The target is the anti-sigma factor antagonist from Lentzea.

Target sequence: MLVVTTAESSGVSTVLTVAGVLDTDGAERLLSRIDRLLGQGRRRLVLDLDGVEFCDSSGVSALVRGHARASAAAGGLRIAAASPQVLKVLKISGLARMFGLKSTVDKLASANTVRS

Starting nanobody, numbered sequentially rather than by an antibody scheme: QVQLVESGGGLVQAGGSLRLSCAASGRTDDLLRMGWYRQAPGKQRELVAAILIGGGTNYGDFVKGRFTISRGNAKNTVYLQMNSLSVEDTAVYYCAAITIADFFRNGGSGDIFSYWGQGTQVTVSS

Co-folded model of the target and the binder:
């Protein structure tokens, strides 16, 4: 089960603290919350995924789609923190940089992308 | 679920340029990576260029800076700008794509693409 808690930051960004399982159902919950925030004009989103204990391909797809929706609304979506499992799946898929995560983990993502 | 259509191939003189296009349609909201492969007669299919949805690119060693892969504004189209062509570049060029779901189903290998276009012929004459 995924729990999403929204907290105001000091000004222009909205922080979403996410905990639990980011699977098909969790992905739907996260995207629904993102859509609601975008509809309210809150377009600069920051995800704290440190509490996400599992993320599958549906979860990764939701993160990518949420990023695209926030960008389309003239805002953005980045990830400020992520659990080890979430970091691993983002690095393997080559998506860590898209969310503003640091290059110290690019070695795994580079291994996945270089051979192609 | 995803259809890929290549265009822009043809005959060009050595030293010339071509721009290939690949349009994706169908379930394109889950695309992770698109790319170009080529196959000359009697040769194995080889990577030319690939681009991730996040913008990262990589190229086959033989490209040597001559080709550039890019994405269109709609992000369902990729282009291959091919400059300084030589007769060794003569081949059928294939567009390829993989979805996020298929990427993880295949164990996270970047070498596997699930969807392929029909190919477009590029012929470089001396």
């Amino acid at each position: 089960m995924l729990v999403v808690t929204t907290a105001e930051s000091s000004g222009v960004s909205t922080v979403l603290t996410v905990a639990g399982v980011l699977d098909t159902d969790g992905a739907e919950r996260l995207l629904s919350r993102i859509d609601r925030l975008l509809g309210q004009g809150r377009r600069r989103l920051v995800l704290d995924l440190d509490g996400v204990e599992f993320c599958d391909s549906s979860g990764v797809s939701a993160l990518v789609r949420g990023h695209a929706r926030a960008s389309a609304a003239a805002g953005g979506l980045r990830i400020a923190a992520a659990s080890p499992q979430v970091l691993k799946v983002l690095k393997i898929s080559g998506l860590a940089r898209m969310f503003g995560l640091k290059s110290t983990v690019d070695k795994l993502a580079s291994a996945n992308t270089v051979r192609s | 679920q995803v259809q890929l259509v290549e265009s822009g191939g043809g005959l060009v003189q050595a030293g010339g340029s071509l721009r290939l296009s690949c349009a994706a349609s169908g379930r394109t909201d889950d695309l992770l990576r698109m790319g170009w492969y080529r196959q000359a007669p009697g040769k194995q299919r080889e990577l030319v260029a690939a681009i991730l949805i996040g913008g990262g690119t990589n190229y086959g060693d033989f490209v040597k800076g001559r080709f550039t892969i890019s994405r269109g504004n709609a992000k369902n189209t990729v282009y291959l700008q091919m400059n300084s062509l030589s007769v060794e570049d003569t081949a059928v060029y294939y567009c390829a794509a993989i979805t996020i779901a298929d990427f993880f189903r295949n164990g996270g290998s970047g070498d596997i693409f699930s969807y392929w276009g029909q190919g477009t012929q590029v012929t470089v004459s001396s």

All structures and binding effects described here are predicted by computation, not measured.

## Variant 1

Combining p.Leu52Ala and p.Gly54Leu in the binder's CDR2 loop is predicted to be very damaging, so the starting design remains the incumbent, the best so far. Binder Leu52 rests against target Gly94, while Gly54 grazes target Leu95 and Met98. Alanine may lose that packing and leucine may crowd the loop, but the variant has no reliable pose in which to check.

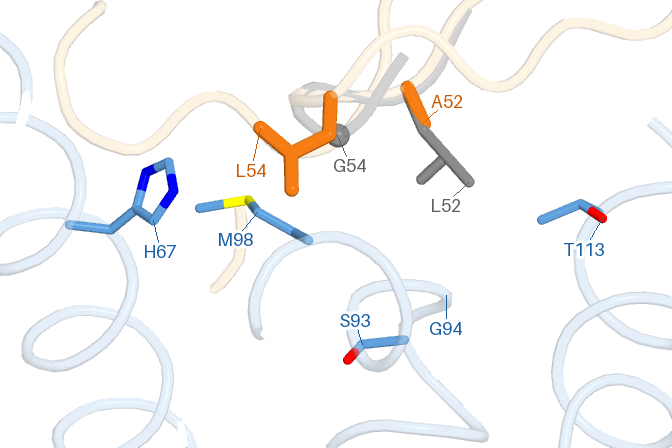
Overlay of p.Leu52Ala and p.Gly54Leu on the incumbent's pose, with old side chains gray, new ones orange, and target residues, including Gly94 and Met98, blue. Here and below, any dashes link polar atoms that lie close in one sampled model; the discussion ignores those that don't recur across predictions.

## Variant 2

With p.Asp29Ile, p.Gly54Leu and p.Ile100Leu, predicted binding is much weaker. In the incumbent, CDR3 residue Ile100 lies against the target's helical Ser57, Val60, Ser61 and Val64. Leucine is similarly hydrophobic but branches farther from the backbone, which may spoil the fit. The new contacts are uncertain, and the other substitutions could contribute.

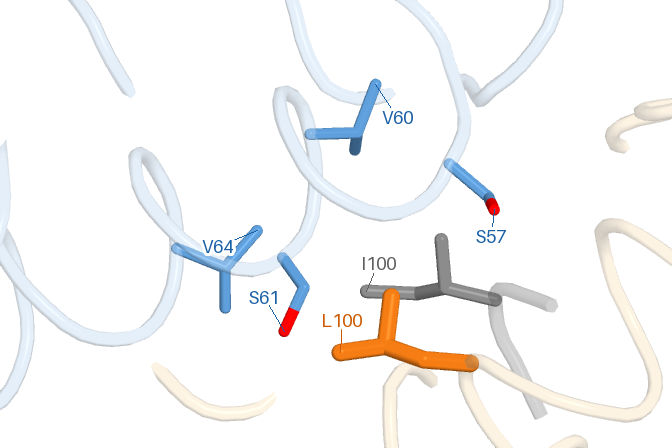
Binder p.Ile100Leu beside target Ser57, Val60, Ser61 and Val64.

## Variant 3

The pair p.Leu52Ile and p.Ala101Asp is predicted to be damaging. Isoleucine reshapes the side chain that meets target Gly94, and aspartate puts a charge where alanine skims target Ser57. Either could be costly, though the variant cannot be placed with confidence.

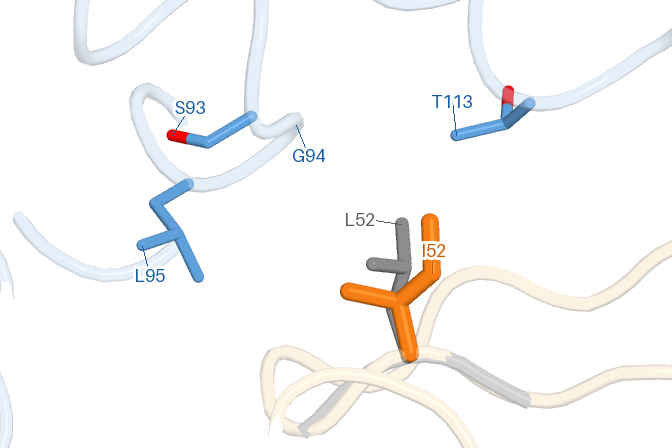
Overlay of p.Leu52Ile on the incumbent's pose, near target Gly94 and Leu95.

## Variant 4

Introducing p.Arg33Tyr and p.Ile100Asn makes predicted binding far weaker. Binder Arg33 only brushes target Asn112, whereas Ile100 covers a patch that includes target Val60 and Val64. No dependable pose emerges, but polar asparagine is plausibly a poor partner for those valines.

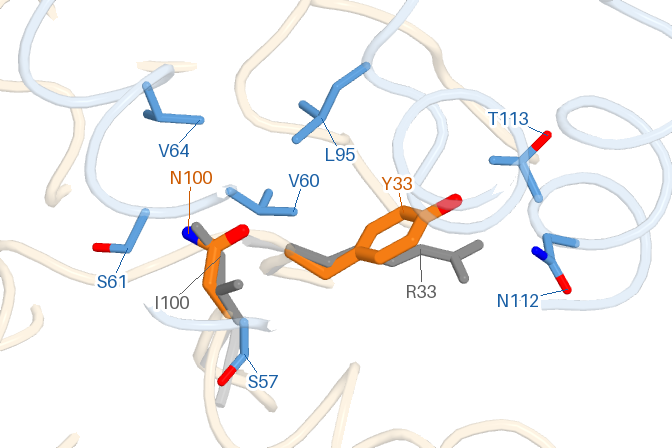
Overlay of p.Ile100Asn and p.Arg33Tyr on the incumbent's pose, with target Val60, Val64 and Asn112.

## Variant 5

Together, p.Ile53Asn, p.Asn58Phe and p.Asp111Ser are predicted to be highly damaging. Binder Ile53 just reaches target Val64 and Leu95, Asn58 skims target Thr113 and Val114, and binder Asp111 has no consistent partner. Losing hydrophobic character at position 53 may matter, but these light contacts and an unresolved new pose do not explain so large a loss.

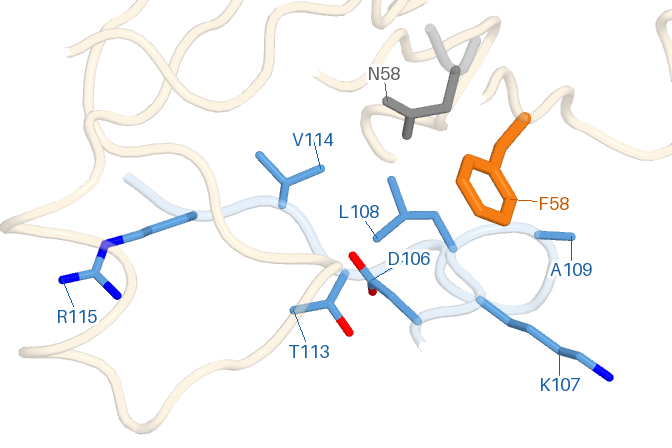
Binder p.Asn58Phe with target Leu108, Ala109, Thr113 and Val114.

## Variant 6

Predicted binding is far weaker with p.Ile100Leu and p.Asp111Tyr. The variant finds no convincing pose. Since binder Asp111 makes no lasting target contact, suspicion falls on the altered fit of position 100 against the target helix, although p.Ile100Leu has not been tested alone.

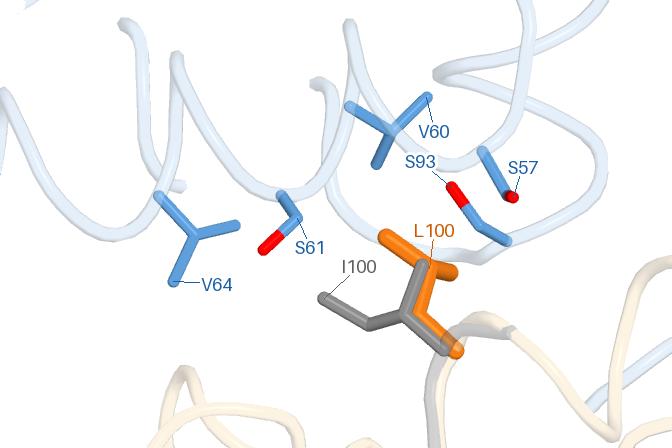
Overlay of p.Ile100Leu on the incumbent's pose, facing target Val60 and Val64.

## Variant 7

The substitutions p.Gly54Met and p.Phe103Gln are predicted to be severely damaging. Binder Phe103 leans on target Ile92 and Ser93, and glutamine would offer them less nonpolar surface. The new arrangement is uncertain, and replacing flexible Gly54 in the binder could also hurt.

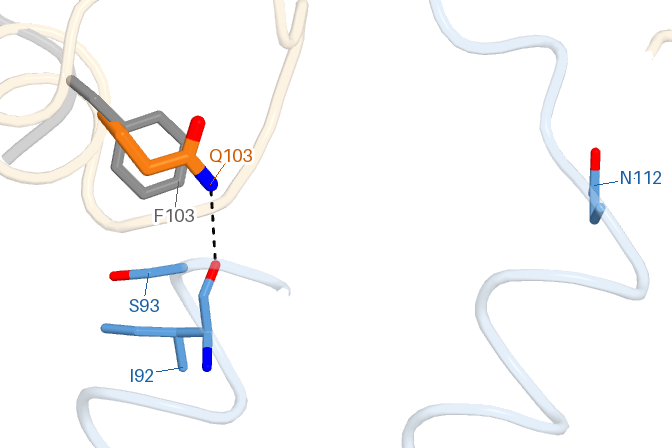
Binder p.Phe103Gln alongside target Ile92, Ser93 and Asn112.

## Variant 8

Pairing p.Asp29Phe with p.Ile53Leu is predicted to be advantageous, and this variant becomes the incumbent. Glancing contacts turn into packing: binder Phe29 against target Arg65, and binder Leu53 against target Val64 and Leu95. Burying more nonpolar surface probably helps, though neither substitution can be credited alone.

The pose also shifts. Binder Leu32 gains target Ser93, while Asp30 loses its hydrogen bond to target Ser61 and binder Leu52 stops packing against target Gly94.

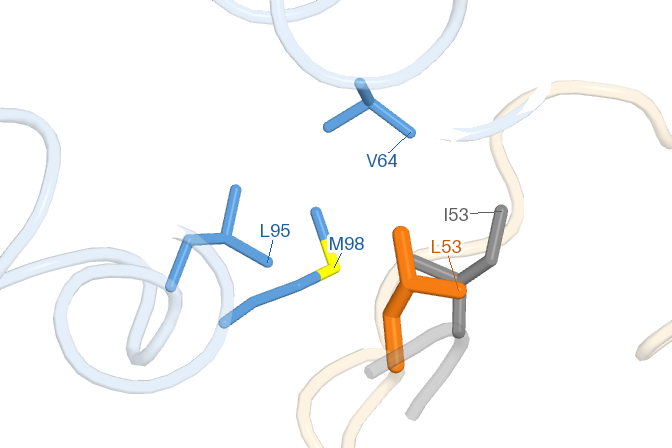
Binder p.Ile53Leu among target Val64, Leu95 and Met98.

## Variant 9

Adding p.Arg33Leu, p.Asn58Gln and p.Gly110Asn leaves predicted binding much weaker. In this incumbent, binder Arg33 sits against target Leu108 and binder Asn58 against target Ala109, while Gly110 has no regular partner. Changing side-chain lengths may disturb that packing, but the variant's placement is too doubtful to tell.

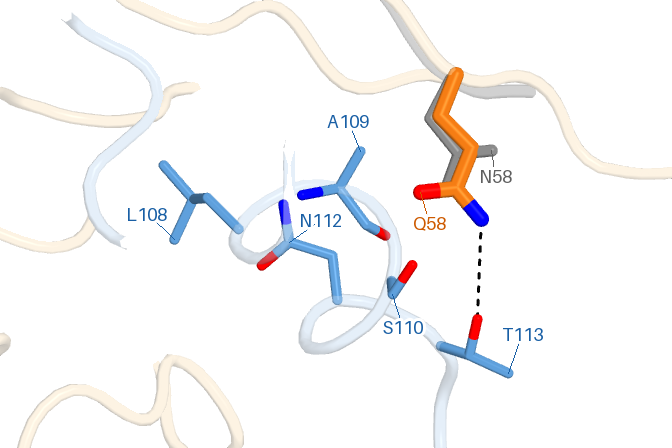
Binder p.Asn58Gln near target Leu108 and Ala109.

## Variant 10

With p.Phe103Leu and p.Gly110Leu, predicted binding is stronger, and both are carried forward. Binder Leu103 keeps the ring's contacts with target Ile92 and Ser93, which the new Leu110 also lightly touches. As the pose moves, binder Leu52 regains target Gly94, and binder Phe104 trades target Ser93 for Asp56. An aliphatic side chain thus seems tolerated at position 103 here, though the gain could come from either substitution.

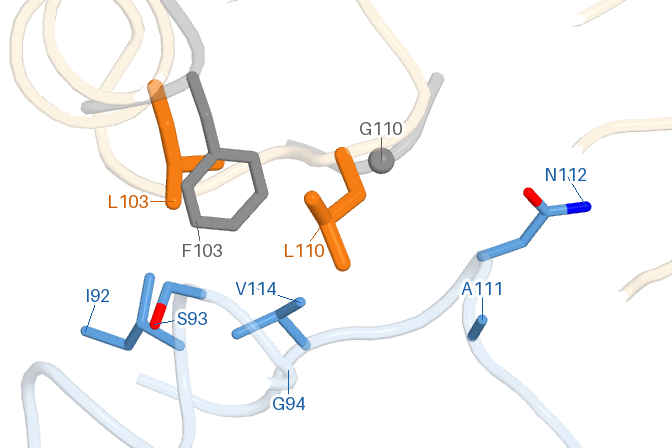
Binder p.Phe103Leu and p.Gly110Leu with target Ile92, Ser93 and Gly94.

## Variant 11

The CDR2 substitutions p.Thr57Asn and p.Asn58His are predicted to be damaging. Neither position holds a persistent target contact in the incumbent or the variant, so the contacts leave this result unexplained.

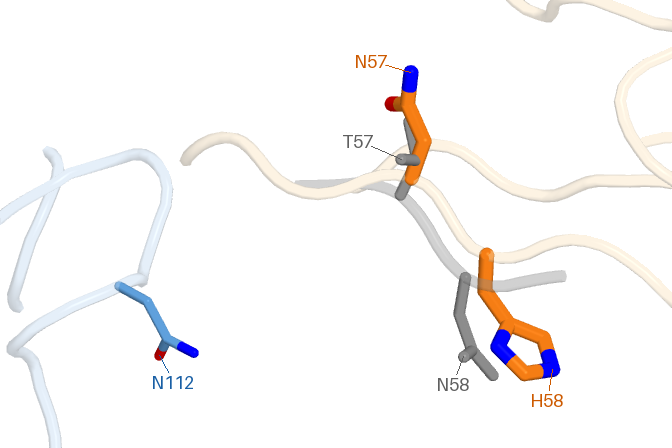
Binder p.Thr57Asn and p.Asn58His, shown with target Asn112.

## Variant 12

Much weaker predicted binding follows from p.Arg33Gln and p.Gly56Val. Neither original residue steadily engages the target in this incumbent, and the variant's pose is unclear. The cause may be indirect, since valine cannot adopt some backbone turns open to glycine.

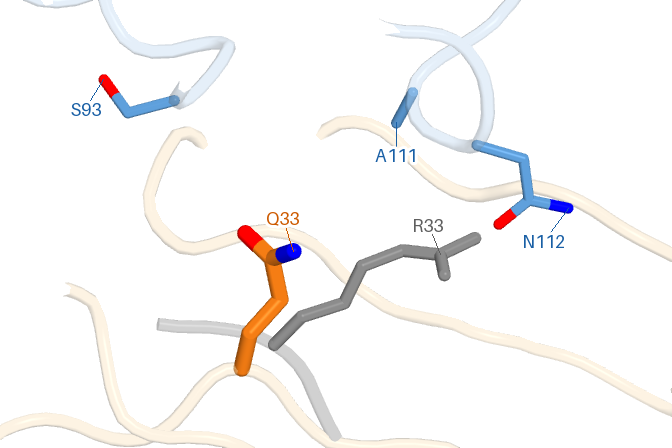
Overlay of p.Arg33Gln on the incumbent's pose, with target Ser93, Ala111 and Asn112.

## Variant 13

The combination of p.Phe29Met, p.Leu103Phe and p.Gly108Leu is predicted to be highly advantageous and becomes the incumbent. Binder Phe29 was by now only brushing target Ser61, whereas flexible Met29 lies against target Arg65. The restored Phe103 retains target Ile92 and Ser93, and binder Leu108 presses on that same isoleucine, which glycine scarcely reached.

In the shifted pose, binder Asp30 forms a salt bridge with target Arg65. This and the added packing plausibly outweigh two drawbacks: binder Arg27 approaches the like-charged Arg65, and binder Leu52 loosens from target Gly94. The individual contributions cannot be separated.

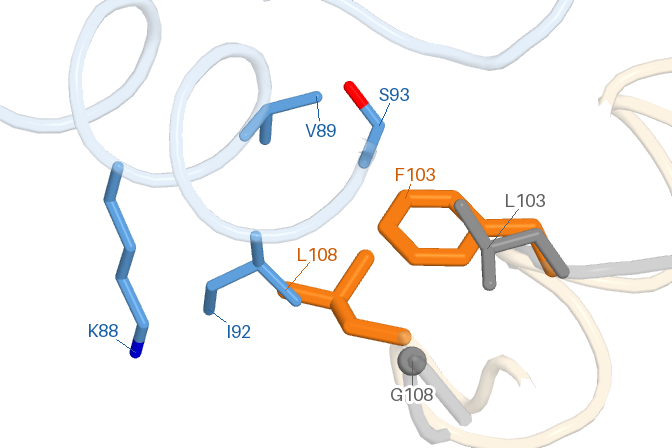
Binder p.Leu103Phe and p.Gly108Leu beside target Lys88, Val89, Ile92 and Ser93.

## Variant 14

Making p.Leu32Glu, p.Phe103Asn and p.Phe104Leu together is predicted to be very damaging. Binder Leu32 covers target Ser93 and Leu95, and binder Phe104 spans target Asp56, Ser57, Val60 and Val89. No trustworthy pose results, perhaps because a charge arrives beside a target leucine just as both CDR3 rings leave the interface.

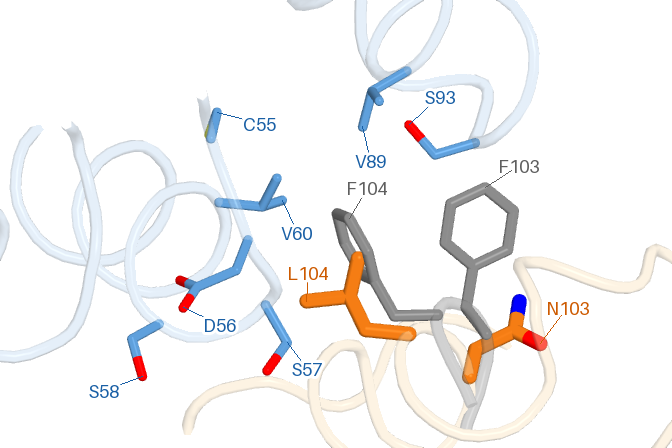
Overlay of p.Phe104Leu and p.Phe103Asn on the incumbent's pose, with target Val60, Val89 and Ser93.

## Variant 15

After p.Leu53Met, p.Ile100Ser and p.Phe103Gly, predicted binding is far weaker. Methionine might still suit target Val64 and Leu95, but serine and glycine remove much of the bulk facing target Val60 and Ile92, respectively. Lost packing is a likely cause, although the new contacts cannot be assigned.

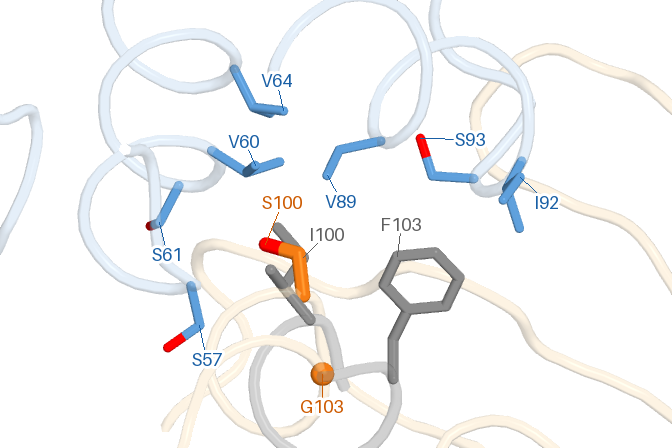
Overlay of p.Ile100Ser and p.Phe103Gly on the incumbent's pose, near target Val60, Ser61 and Ile92.

## Variant 16

The pair p.Leu52Phe and p.Phe104Arg is predicted to be severely damaging. Binder Leu52 now only skims target Ser93 and Gly94, making the loss of Phe104 the likelier cause. The pose is uncertain, but burying arginine's charge beside target Val60 and Val89 would be costly, even with target Asp56 nearby.

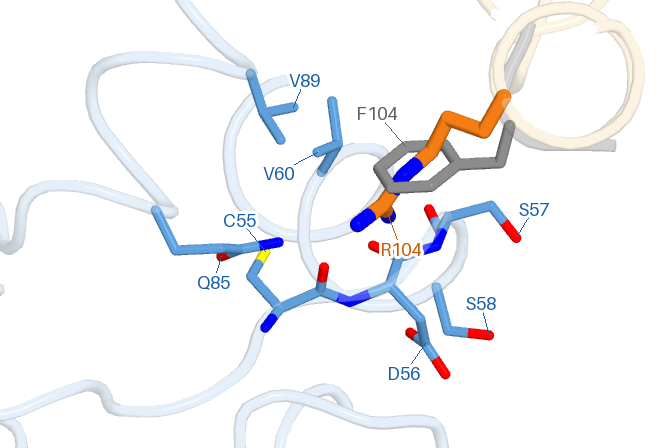
Overlay of p.Phe104Arg on the incumbent's pose, beside target Asp56, Val60 and Val89.

## Variant 17

With p.Arg27Tyr and p.Phe103Gln, predicted binding is much weaker. Tyrosine removes a positive charge near target Arg65, yet the variant settles into no clear pose. Any relief may be outweighed by placing polar glutamine against target Ile92, as in variant 7.

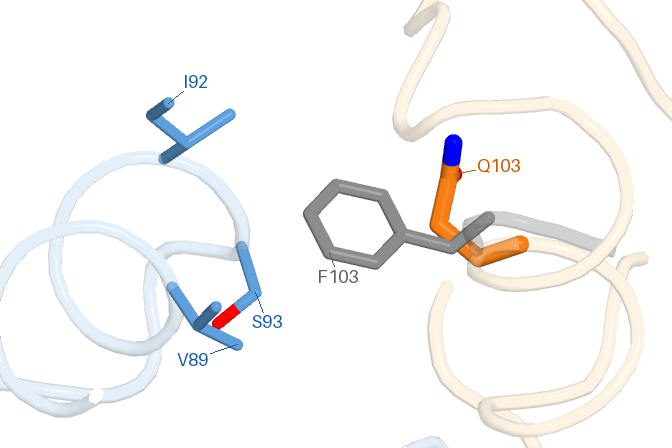
Overlay of p.Phe103Gln on the incumbent's pose, with target Val89, Ile92 and Ser93.

## Variant 18

The CDR3 substitutions p.Ala101Leu, p.Phe103Leu and p.Phe104Glu are predicted to be highly damaging. Leucine at 103 was accommodated in variant 10, so glutamate is more suspect: it would face the target's valines and its negatively charged Asp56. Without a reliable pose, crowding where binder Ala101 grazes target Ser57 also remains possible.

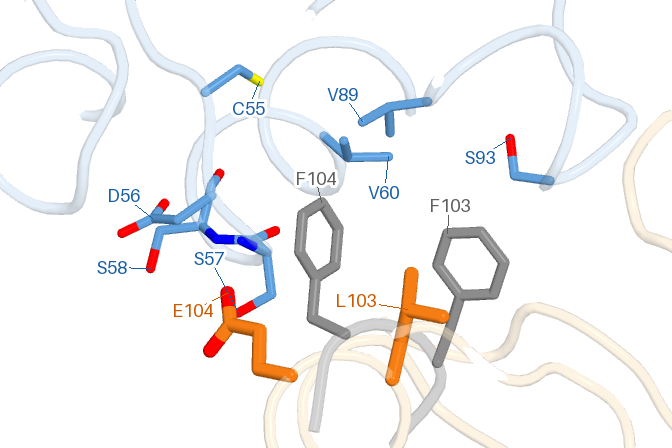
Overlay of p.Phe104Glu and p.Phe103Leu on the incumbent's pose, with target Asp56, Val60, Val89 and Ser93.

## The final design

Variant 13 ranks best overall, with far stronger predicted binding than the start. Its net substitutions are p.Asp29Met, p.Ile53Leu, p.Gly108Leu and p.Gly110Leu.

Final sequence: QVQLVESGGGLVQAGGSLRLSCAASGRTMDLLRMGWYRQAPGKQRELVAAILLGGGTNYGDFVKGRFTISRGNAKNTVYLQMNSLSVEDTAVYYCAAITIADFFRNGLSLDIFSYWGQGTQVTVSS

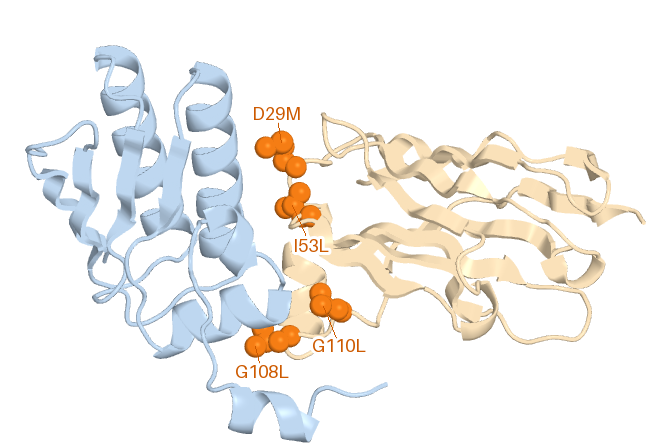
The whole final complex, with the target pale blue, the binder pale orange and side chains that differ from the start as orange spheres.

The predictions favor a binder that covers the target's helices with well-fitted hydrophobic side chains. In CDR3, that means isoleucine at 100 against target Ser57, Val60 and Ser61, and phenylalanine at 104 against target Asp56, Ser57, Val60 and Val89. Phenylalanine at 103, or leucine in some settings, joins binder Leu108 on target Ile92. Binder Leu32 and Leu53 extend this surface over target Leu95. In CDR1, Met29 packs against target Arg65, while acidic Asp30 pairs with that arginine and hydrogen-bonds to target Ser61.

The predictions disfavor polar, charged or very small replacements at binder positions 100, 103 and 104. Even leucine at 100 fares poorly, as does added bulk at binder Gly54. Because every variant combines substitutions, these preferences remain inferences from recurring patterns.